Scientist: How does an antibody grip a surface that mixes greasy side chains, charged groups and exposed backbone? That is the problem posed by the molybdopterin synthase sulfur carrier subunit from Rhodothermales.

The target sequence is: MEGEERGGCWIGPAPDAFRGRPSSPFVQASPHVTVRVLLFDVLRREVGASEVTAEVPDGGTAGLLLDQLAEAHAPVARHRPVVRLAVNRRYVPAETPLADGDEVALITPVSGG

The starting antibody Fv is: VH: QVQLVQSGAEVRKPGASTKVSCKASGYTFTYYSMHWVRQAPGQGLEWMGIINPESGEATYAQKLQGRVTMTRDTSTSTVYMELSSLRSEDTAVYYCARALLAVATGSPALAYWGQGTLVTVSS VL: QSVLTQPSSVSGTPGQRVTISCSGSSSNIGGNSVNWYQQLPGTAPKLLIYGNNNRPSGVPDRFSGSKSGTSASLAISGLQSEDEADYYCAAIDDSLDALVFGGGTKLTVL

Predicted structure:
Amino acid sequence: MEGEERGGCWIGPAPDAFRGRPSSPFVQASPHVTVRVLLFDVLRREVGASEVTAEVPDGGTAGLLLDQLAEAHAPVARHRPVVRLAVNRRYVPAETPLADGDEVALITPVSGG
Amino acid sequence: QVQLVQSGAEVRKPGASTKVSCKASGYTFTYYSMHWVRQAPGQGLEWMGIINPESGEATYAQKLQGRVTMTRDTSTSTVYMELSSLRSEDTAVYYCARALLAVATGSPALAYWGQGTLVTVSS
Amino acid sequence: QSVLTQPSSVSGTPGQRVTISCSGSSSNIGGNSVNWYQQLPGTAPKLLIYGNNNRPSGVPDRFSGSKSGTSASLAISGLQSEDEADYYCAAIDDSLDALVFGGGTKLTVL
Repeated sequence: MEGEERGGCWIGPAPDAFRGRPSSPFVQASPHVTVRVLLFDVLRREVGASEVTAEVPDGGTAGLLLDQLAEAHAPVARHRPVVRLAVNRRYVPAETPLADGDEVALITPVSGG
Repeated sequence: QVQLVQSGAEVRKPGASTKVSCKASGYTFTYYSMHWVRQAPGQGLEWMGIINPESGEATYAQKLQGRVTMTRDTSTSTVYMELSSLRSEDTAVYYCARALLAVATGSPALAYWGQGTLVTVSS
Repeated sequence: QSVLTQPSSVSGTPGQRVTISCSGSSSNIGGNSVNWYQQLPGTAPKLLIYGNNNRPSGVPDRFSGSKSGTSASLAISGLQSEDEADYYCAAIDDSLDALVFGGGTKLTVL
């Protein structure tokens, strides 16, 4: 599960070693991934942003991400039954693991009346 | 549909121990930390500690260190809090509470709470 | 004494805006985000505000939070009778390596 699965964000030498060890028991030392969440249409309008950044633990799935976004943003919770997930422009099931730097789009059906 | 269901009320004598369970459902148990918070009658909230259900590692409030143990059983999605050498001031409602986010980015926000377990310490 | 200091009680009438203060130090509020909880009589606490000023799903927008320096404030606009409850602030305290709560504020709606 090493570098190749994470999309290879760094190709050159690593920057100076991070000294960001947890200063308290509440900061997890476990690896996590950061993703870009893209919002369109009704979600973009009601959340008030076209993009938000989110974090999940290493091995976290698109479904976990959606759960957290729904808890954090009422519009996501309201539209959740009809939201479809796309990771890097491909529709995916909720079980799909996320990698650092992934783009995760929350797609809602267009209301065509 | 996240649910935290705690074991029932207990009456204990001073010097005894109590062990309260908290069964989680509706989410992936190992992804979220679990906290324990107690509230003595007519008093405020007091944080007791946190357990990482993936590793089983726990951290306790300094005043309770040595008397409290938190464990979990991943096969039943259950966390436990055991408090020993009970005193009358340990009479309280004990809550388990799950963090809002799987990855903590600040002060843990406790989004889901069990129904509470009254533990009465009485001679 | 609670590490975070709150008034023991506040009151207001329906429709008013009330605030509940939470005073801490550089080891807690000064460096860490503040969360707020509402506790109705006989119930478990409910998360009301997280990360200083964010509302989780299901919390009305008349609840708002703010933080300045080592103090935080919860504001409730358009006060309603069902807002009568106890309110707690909370934050990490770096020196205690603990989550600390304020002593609680009883809000009475007159």

Colleague: All structures and binding effects here are computed predictions, not experimental findings. Numbering runs sequentially along each chain. H: and L: mark the binder's heavy and light chains, and unprefixed residues belong to the target. Each variant is compared with the parent sequence, the best so far.

Scientist: With H:threonine 105 to histidine and L:serine 57 to aspartate, does the binder hold on differently?

Colleague: Yes, it is predicted to lose hold. H:Thr105 in CDR-H3 only grazes Glu55, but L:Ser57 in CDR-L2 hydrogen-bonds to the backbone of Ala70, Glu71, His73 and Ala74. Aspartate may be repelled there, though no reliable pose emerges to confirm it.

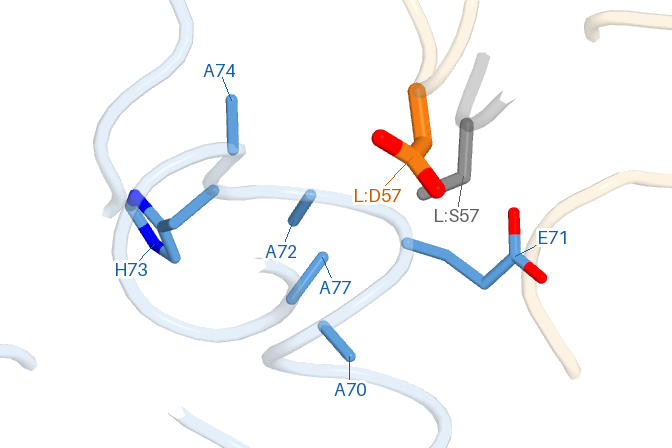
L:serine 57 to aspartate near Ala70 through Ala74, with the old side chain gray, the new orange and target residues blue. Each close-up shows one of several predicted models, with close polar atoms joined by dashes; the text goes by what most predictions agree on, which may be fewer bonds.

Scientist: Up, down or flat after H:valine 103 to tyrosine and H:proline 108 to tyrosine?

Colleague: Predicted binding goes down. In CDR-H3, H:Val103 rests against His32, Glu55, Val56 and Pro57, and H:Pro108 against Phe26. The large rings may not fit, but their placement is uncertain.

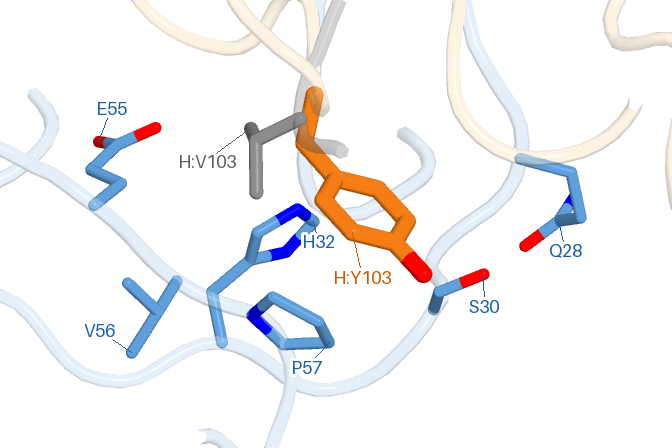
H:valine 103 to tyrosine beside His32, Glu55 and Pro57.

Scientist: Are H:leucine 101 to glutamate and L:leucine 99 to isoleucine harmful or helpful?

Colleague: Harmful, the predictions say. H:Leu101 in CDR-H3 brushes Gln68, while L:Leu99 in CDR-L3 contacts Phe26. With no dependable pose, the added charge and altered branching both remain suspects.

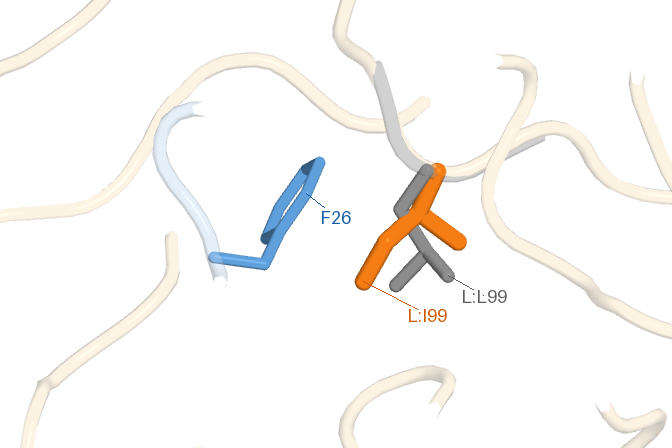
L:leucine 99 to isoleucine beside Phe26, overlaid on the parent's pose.

Scientist: What happens with H:tyrosine 31 to histidine and H:leucine 100 to proline?

Colleague: Predicted binding deteriorates, and the pose becomes uncertain. H:Tyr31 in CDR-H1 covers Pro57 and Leu64 and hydrogen-bonds to the Gly59 backbone; H:Leu100 in CDR-H3 leans on Glu71. Histidine offers less greasy surface, and proline may distort its loop.

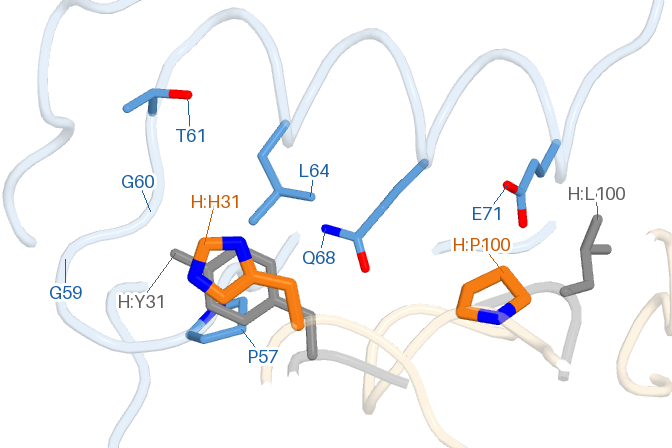
H:tyrosine 31 to histidine and H:leucine 100 to proline near Pro57, Leu64 and Glu71.

Scientist: Do H:tyrosine 31 to phenylalanine, H:alanine 102 to glycine and L:serine 57 to threonine change the hold?

Colleague: Yes, the modelled hold improves, making this the parent sequence. H:Phe31 keeps Pro57 and Leu64 without the hydrogen bond. L:Thr57 retains most backbone bonds and adds packing against Glu71. In CDR-H3, H:Gly102 gives up alanine's Pro57 contact and backbone bonds to Gln28 and Gln68. The pose shifts, drawing H:Val103 away from His32 and Glu55, and no single replacement can take the credit.

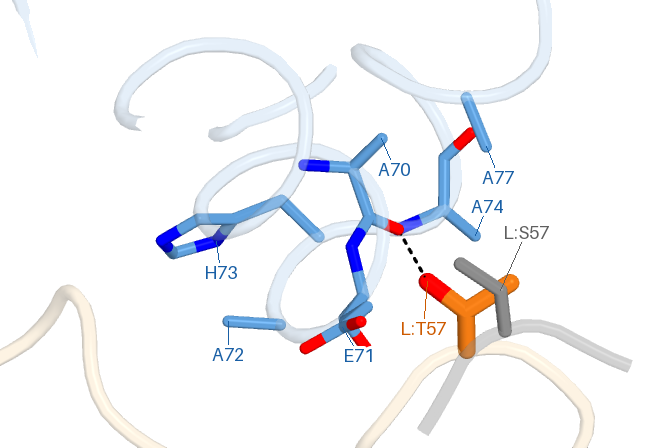
L:serine 57 to threonine near Ala70, Glu71 and Ala74.

Scientist: Which way does binding move with H:glutamate 57 to glutamine, H:tyrosine 112 to aspartate and L:alanine 98 to glycine?

Colleague: Down, by prediction. H:Tyr112 in CDR-H3 packs against and hydrogen-bonds to Glu71, whereas aspartate puts like charges together, a plausible cause. The pose moves, but H:57 in CDR-H2 still lacks steady contact, and L:98 in CDR-L3 still skims Phe26.

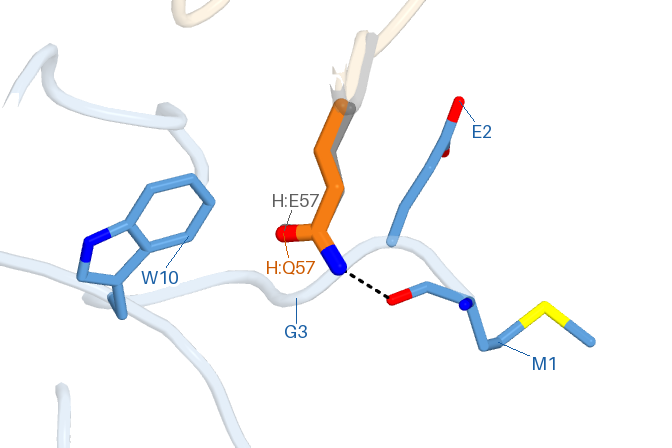
H:glutamate 57 to glutamine near Met1, Glu2 and Trp10, with the parent overlaid on the new pose.

Scientist: Do H:tyrosine 32 to tryptophan and H:proline 53 to leucine help or harm?

Colleague: They are predicted to harm. H:Tyr32 in CDR-H1 hydrogen-bonds to Gln68, which tryptophan merely brushes. H:Leu53 in CDR-H2 gains only a faint touch on Ala29. In the altered pose H:Ile50 reaches Pro25, but H:Tyr112 loses its packing against Glu71.

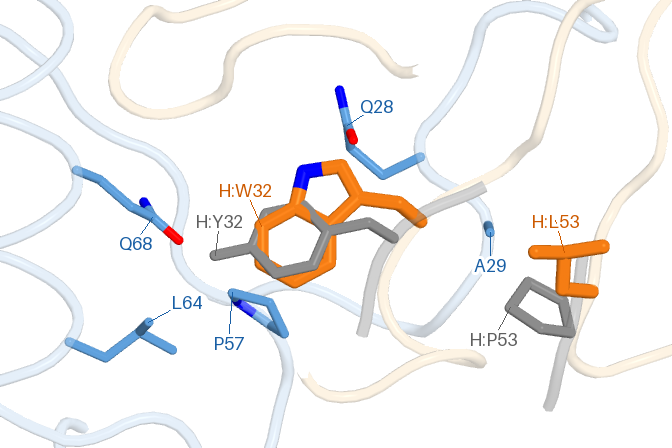
H:tyrosine 32 to tryptophan and H:proline 53 to leucine near Ala29 and Gln68.

Scientist: What follows from H:phenylalanine 31 to tryptophan and H:asparagine 52 to leucine?

Colleague: Binding is expected to weaken. H:Trp31 still covers Pro57 and Leu64, and a shift brings H:Ala104 against Glu55. However, H:Asn52 in CDR-H2 bonds to the Ala29 backbone, which leucine's side chain cannot do. That loss may matter.

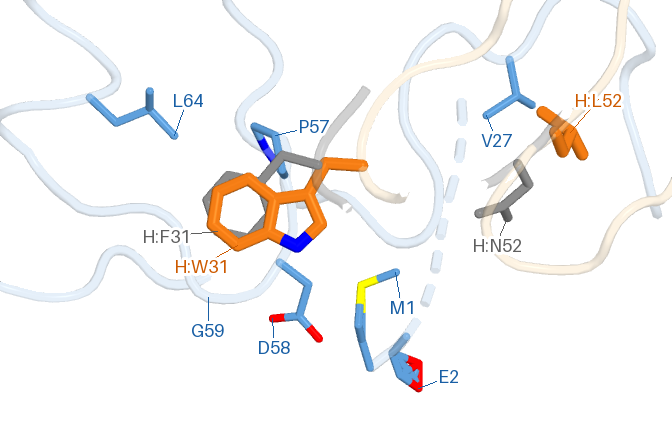
H:phenylalanine 31 to tryptophan and H:asparagine 52 to leucine, with Val27, Pro57 and Leu64.

Scientist: Is the grip different with H:leucine 101 to serine and H:alanine 104 to phenylalanine?

Colleague: Not really; the prediction is about the same, so the parent stays. As the pose adjusts, H:101 trades packing on His32 and Pro57 for Gln68 and a hydrogen bond to Glu71. H:Phe104 in CDR-H3 rests on Glu55, which alanine only grazes. Gains and losses may cancel.

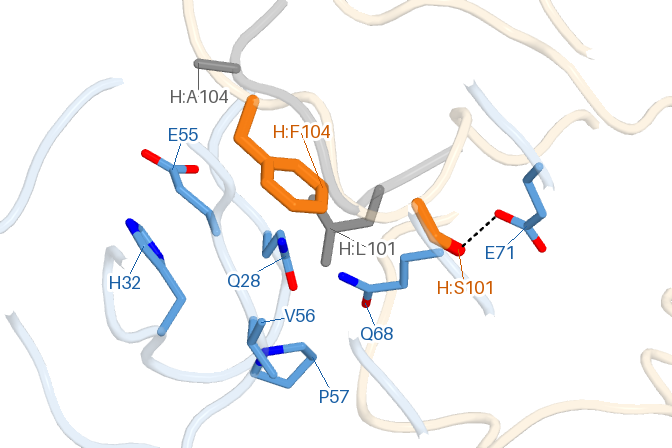
H:alanine 104 to phenylalanine and H:leucine 101 to serine near Glu55, Gln68 and Glu71.

Scientist: Up, down or flat for H:leucine 100 to tyrosine and H:leucine 101 to histidine?

Colleague: Sharply down in the prediction. H:Leu100 contacts Glu71 and Ala72, and H:Leu101 contacts His32 and Pro57. Rigid rings may crowd these spots, though there is no trustworthy pose to inspect.

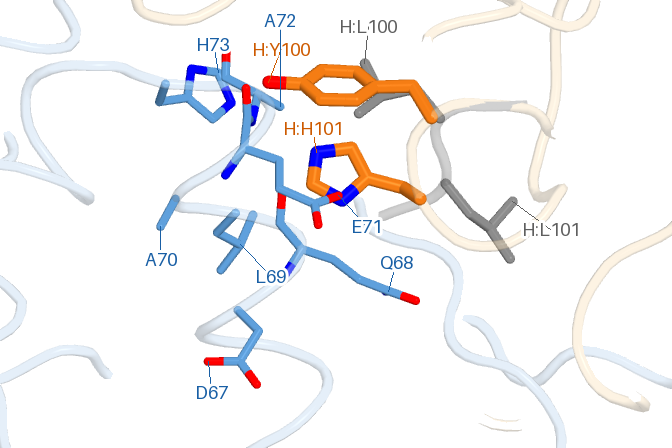
H:leucine 100 to tyrosine and H:leucine 101 to histidine near Gln68, Glu71 and Ala72, overlaid on the parent's pose.

Scientist: Are H:phenylalanine 31 to leucine and L:arginine 55 to lysine helpful or harmful?

Colleague: Very harmful, as modelled, leaving the pose unresolved. L:Arg55 in CDR-L2 hardly meets Ala72, so I suspect the loss of the flat ring over Pro57 and Leu64.

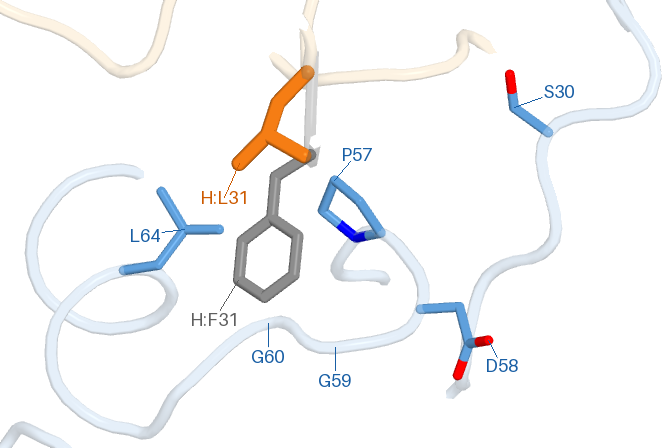
H:phenylalanine 31 to leucine near Pro57 and Leu64.

Scientist: What happens with H:glutamate 54 to arginine and L:alanine 98 to isoleucine?

Colleague: Predicted binding improves, and both enter the parent sequence. H:Glu54 in CDR-H2 has no steady partner, while arginine, in a shifted pose, forms a salt bridge and a backbone hydrogen bond with Asp58. L:Ile98 still only skims Phe26, so charge matching seems the likelier explanation.

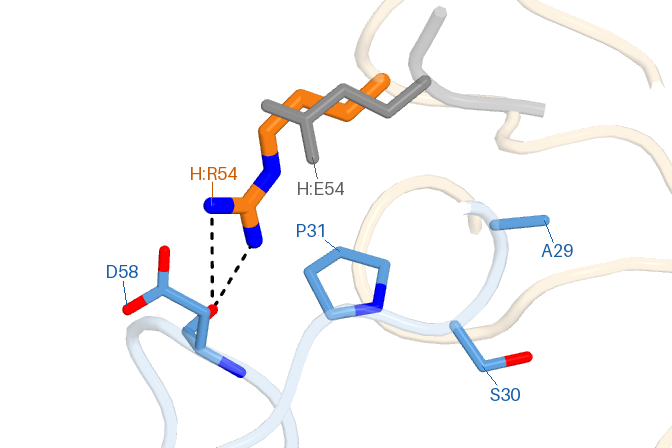
H:glutamate 54 to arginine near Pro31 and Asp58.

Scientist: Does the hold change with H:asparagine 52 to phenylalanine and L:leucine 99 to arginine?

Colleague: Yes, the computed hold is far weaker, with no settled pose. H:Asn52 now sits against Ala29, where a ring may be too large. Replacing L:Leu99 would also put a charge into the greasy surroundings of Phe26.

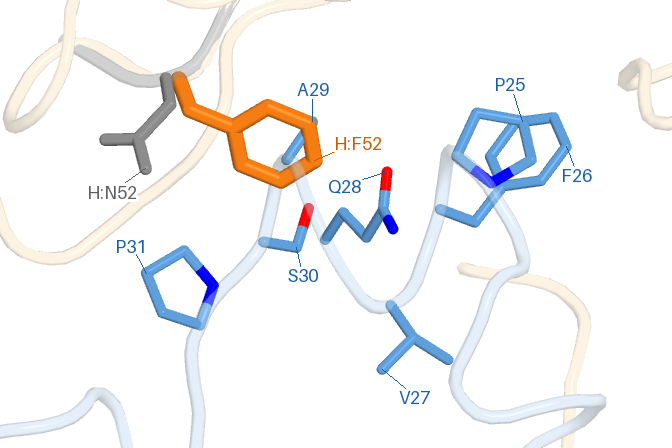
H:asparagine 52 to phenylalanine near Gln28 and Ala29, overlaid on the parent's pose.

Scientist: Where does binding go after H:glycine 102 to lysine and L:aspartate 97 to glycine?

Colleague: Far down, the predictions suggest. H:Gly102 now pairs backbone to backbone with Glu55, perhaps leaving no room for lysine. L:Asp97 in CDR-L3 contacts Pro25 and forms a salt bridge with Arg21, which glycine cannot supply. The new arrangement is uncertain.

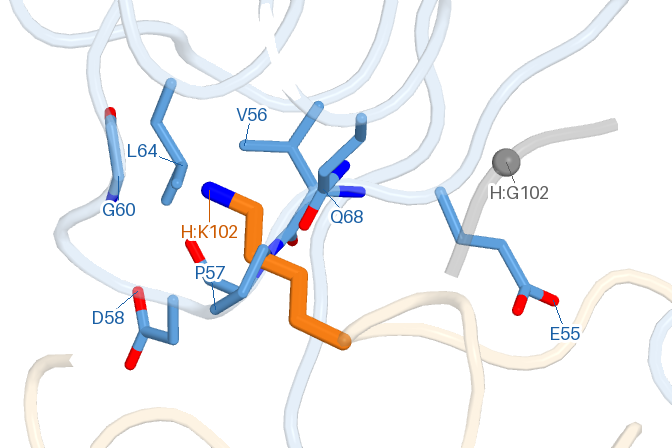
H:glycine 102 to lysine near Glu55 and Pro57, overlaid on the parent's pose.

Scientist: Harmful or helpful: H:leucine 100 to lysine and L:isoleucine 92 to leucine?

Colleague: Strongly harmful, by prediction. H:Leu100 lies against Glu71 and Ala72, and L:Ile92 in CDR-L3 against Phe26. Lysine might seem a natural partner for Glu71, but no credible pose supports that pairing or tells us which replacement hurts.

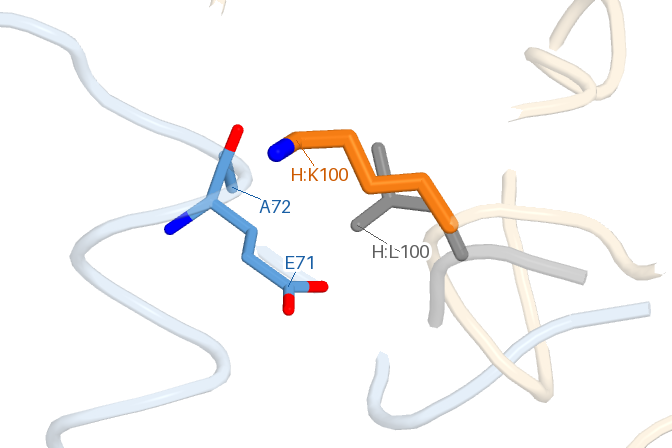
H:leucine 100 to lysine beside Glu71 and Ala72.

Scientist: And what happens with L:isoleucine 92 to leucine alongside L:isoleucine 98 to proline?

Colleague: Modelled binding deteriorates greatly. L:Pro98 gains packing on Phe26, but L:Leu92 loses it. As the pose moves, H:His35 and H:Trp47 also leave Phe26, and H:Thr59 leaves Pro25. This pocket seems to depend on precise shape.

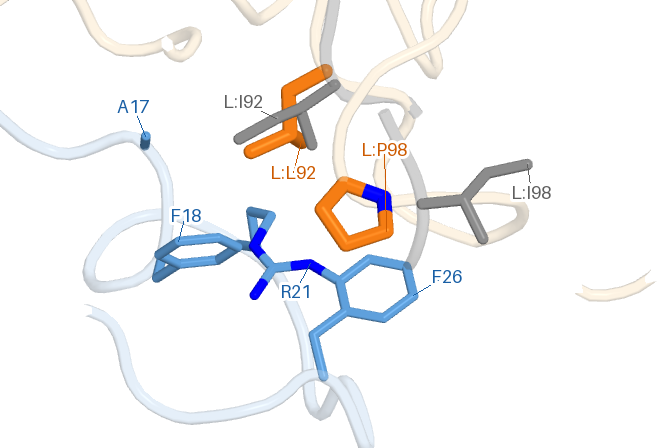
L:isoleucine 92 to leucine and L:isoleucine 98 to proline near Arg21 and Phe26.

Scientist: Does the binder hold differently with H:serine 33 to alanine and H:alanine 109 to proline?

Colleague: Yes, it is predicted to hold far better, and both are kept. H:Ala33 in CDR-H1 still contacts Ala29 but drops serine's hydrogen bonds to Ser30 and the Ala29 backbone. H:109 makes no steady contact either way, while H:Ile50 gains packing on Phe26. Proline may stiffen CDR-H3, but the contacts do not explain so large a gain.

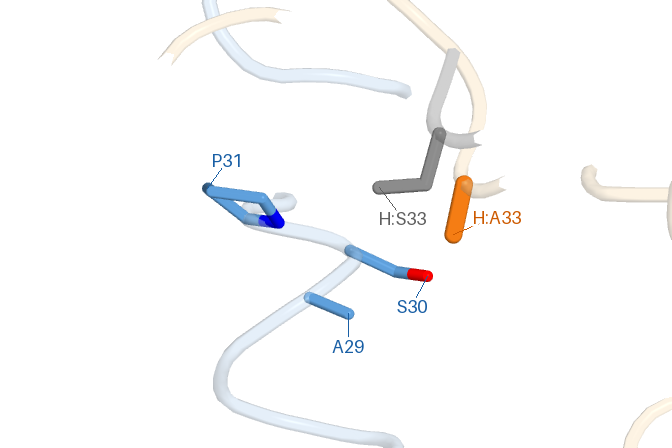
H:serine 33 to alanine beside Ala29 and Ser30.

Scientist: Which design is best overall?

Colleague: That one, with a confident modelled interface and far better predicted binding than the start. It carries H:Phe31, H:Ala33, H:Arg54, H:Gly102, H:Pro109, L:Thr57 and L:Ile98.

Its sequence is: VH: QVQLVQSGAEVRKPGASTKVSCKASGYTFTFYAMHWVRQAPGQGLEWMGIINPRSGEATYAQKLQGRVTMTRDTSTSTVYMELSSLRSEDTAVYYCARALLGVATGSPPLAYWGQGTLVTVSS VL: QSVLTQPSSVSGTPGQRVTISCSGSSSNIGGNSVNWYQQLPGTAPKLLIYGNNNRPTGVPDRFSGSKSGTSASLAISGLQSEDEADYYCAAIDDSLDILVFGGGTKLTVL

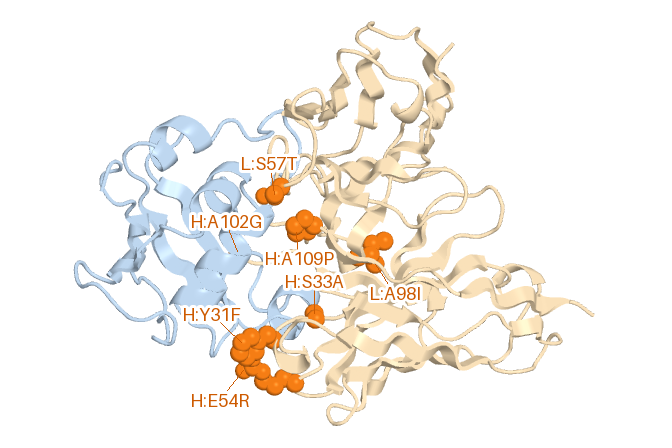
The final complex, with the target pale blue, the binder pale orange and side chains that differ from the start as orange spheres.

Scientist: So what does this target want?

Colleague: The predictions favor a snug, largely nonpolar pocket around Phe26, built from H:His35, H:Trp47, H:Ile50, H:Pro108, L:Ile92 and L:Leu99. They favor phenylalanine at H:31 over Pro57 and Leu64, leucine at H:100 against Glu71 and Ala72, and compact H:Ala33 and H:Asn52 beside Ala29. H:Gly102 pairs with the Glu55 backbone, and H:Pro109 may brace that loop.

Polar groups need matching partners: a small hydroxyl side chain at L:57 for the backbone around Glu71, tyrosines at H:32 and H:112 for Gln68 and Glu71, and aspartates at L:94 and L:97 for Arg21. H:Arg54 reaches Asp58, though only its backbone hydrogen bond remains in the final model.

Because the replacements come in groups, each preference is an inference. Still, the predictions argue against negative charge near Glu71, bulky side chains at H:52 or H:102, and reshaping the Phe26 pocket, even with a close chemical relative.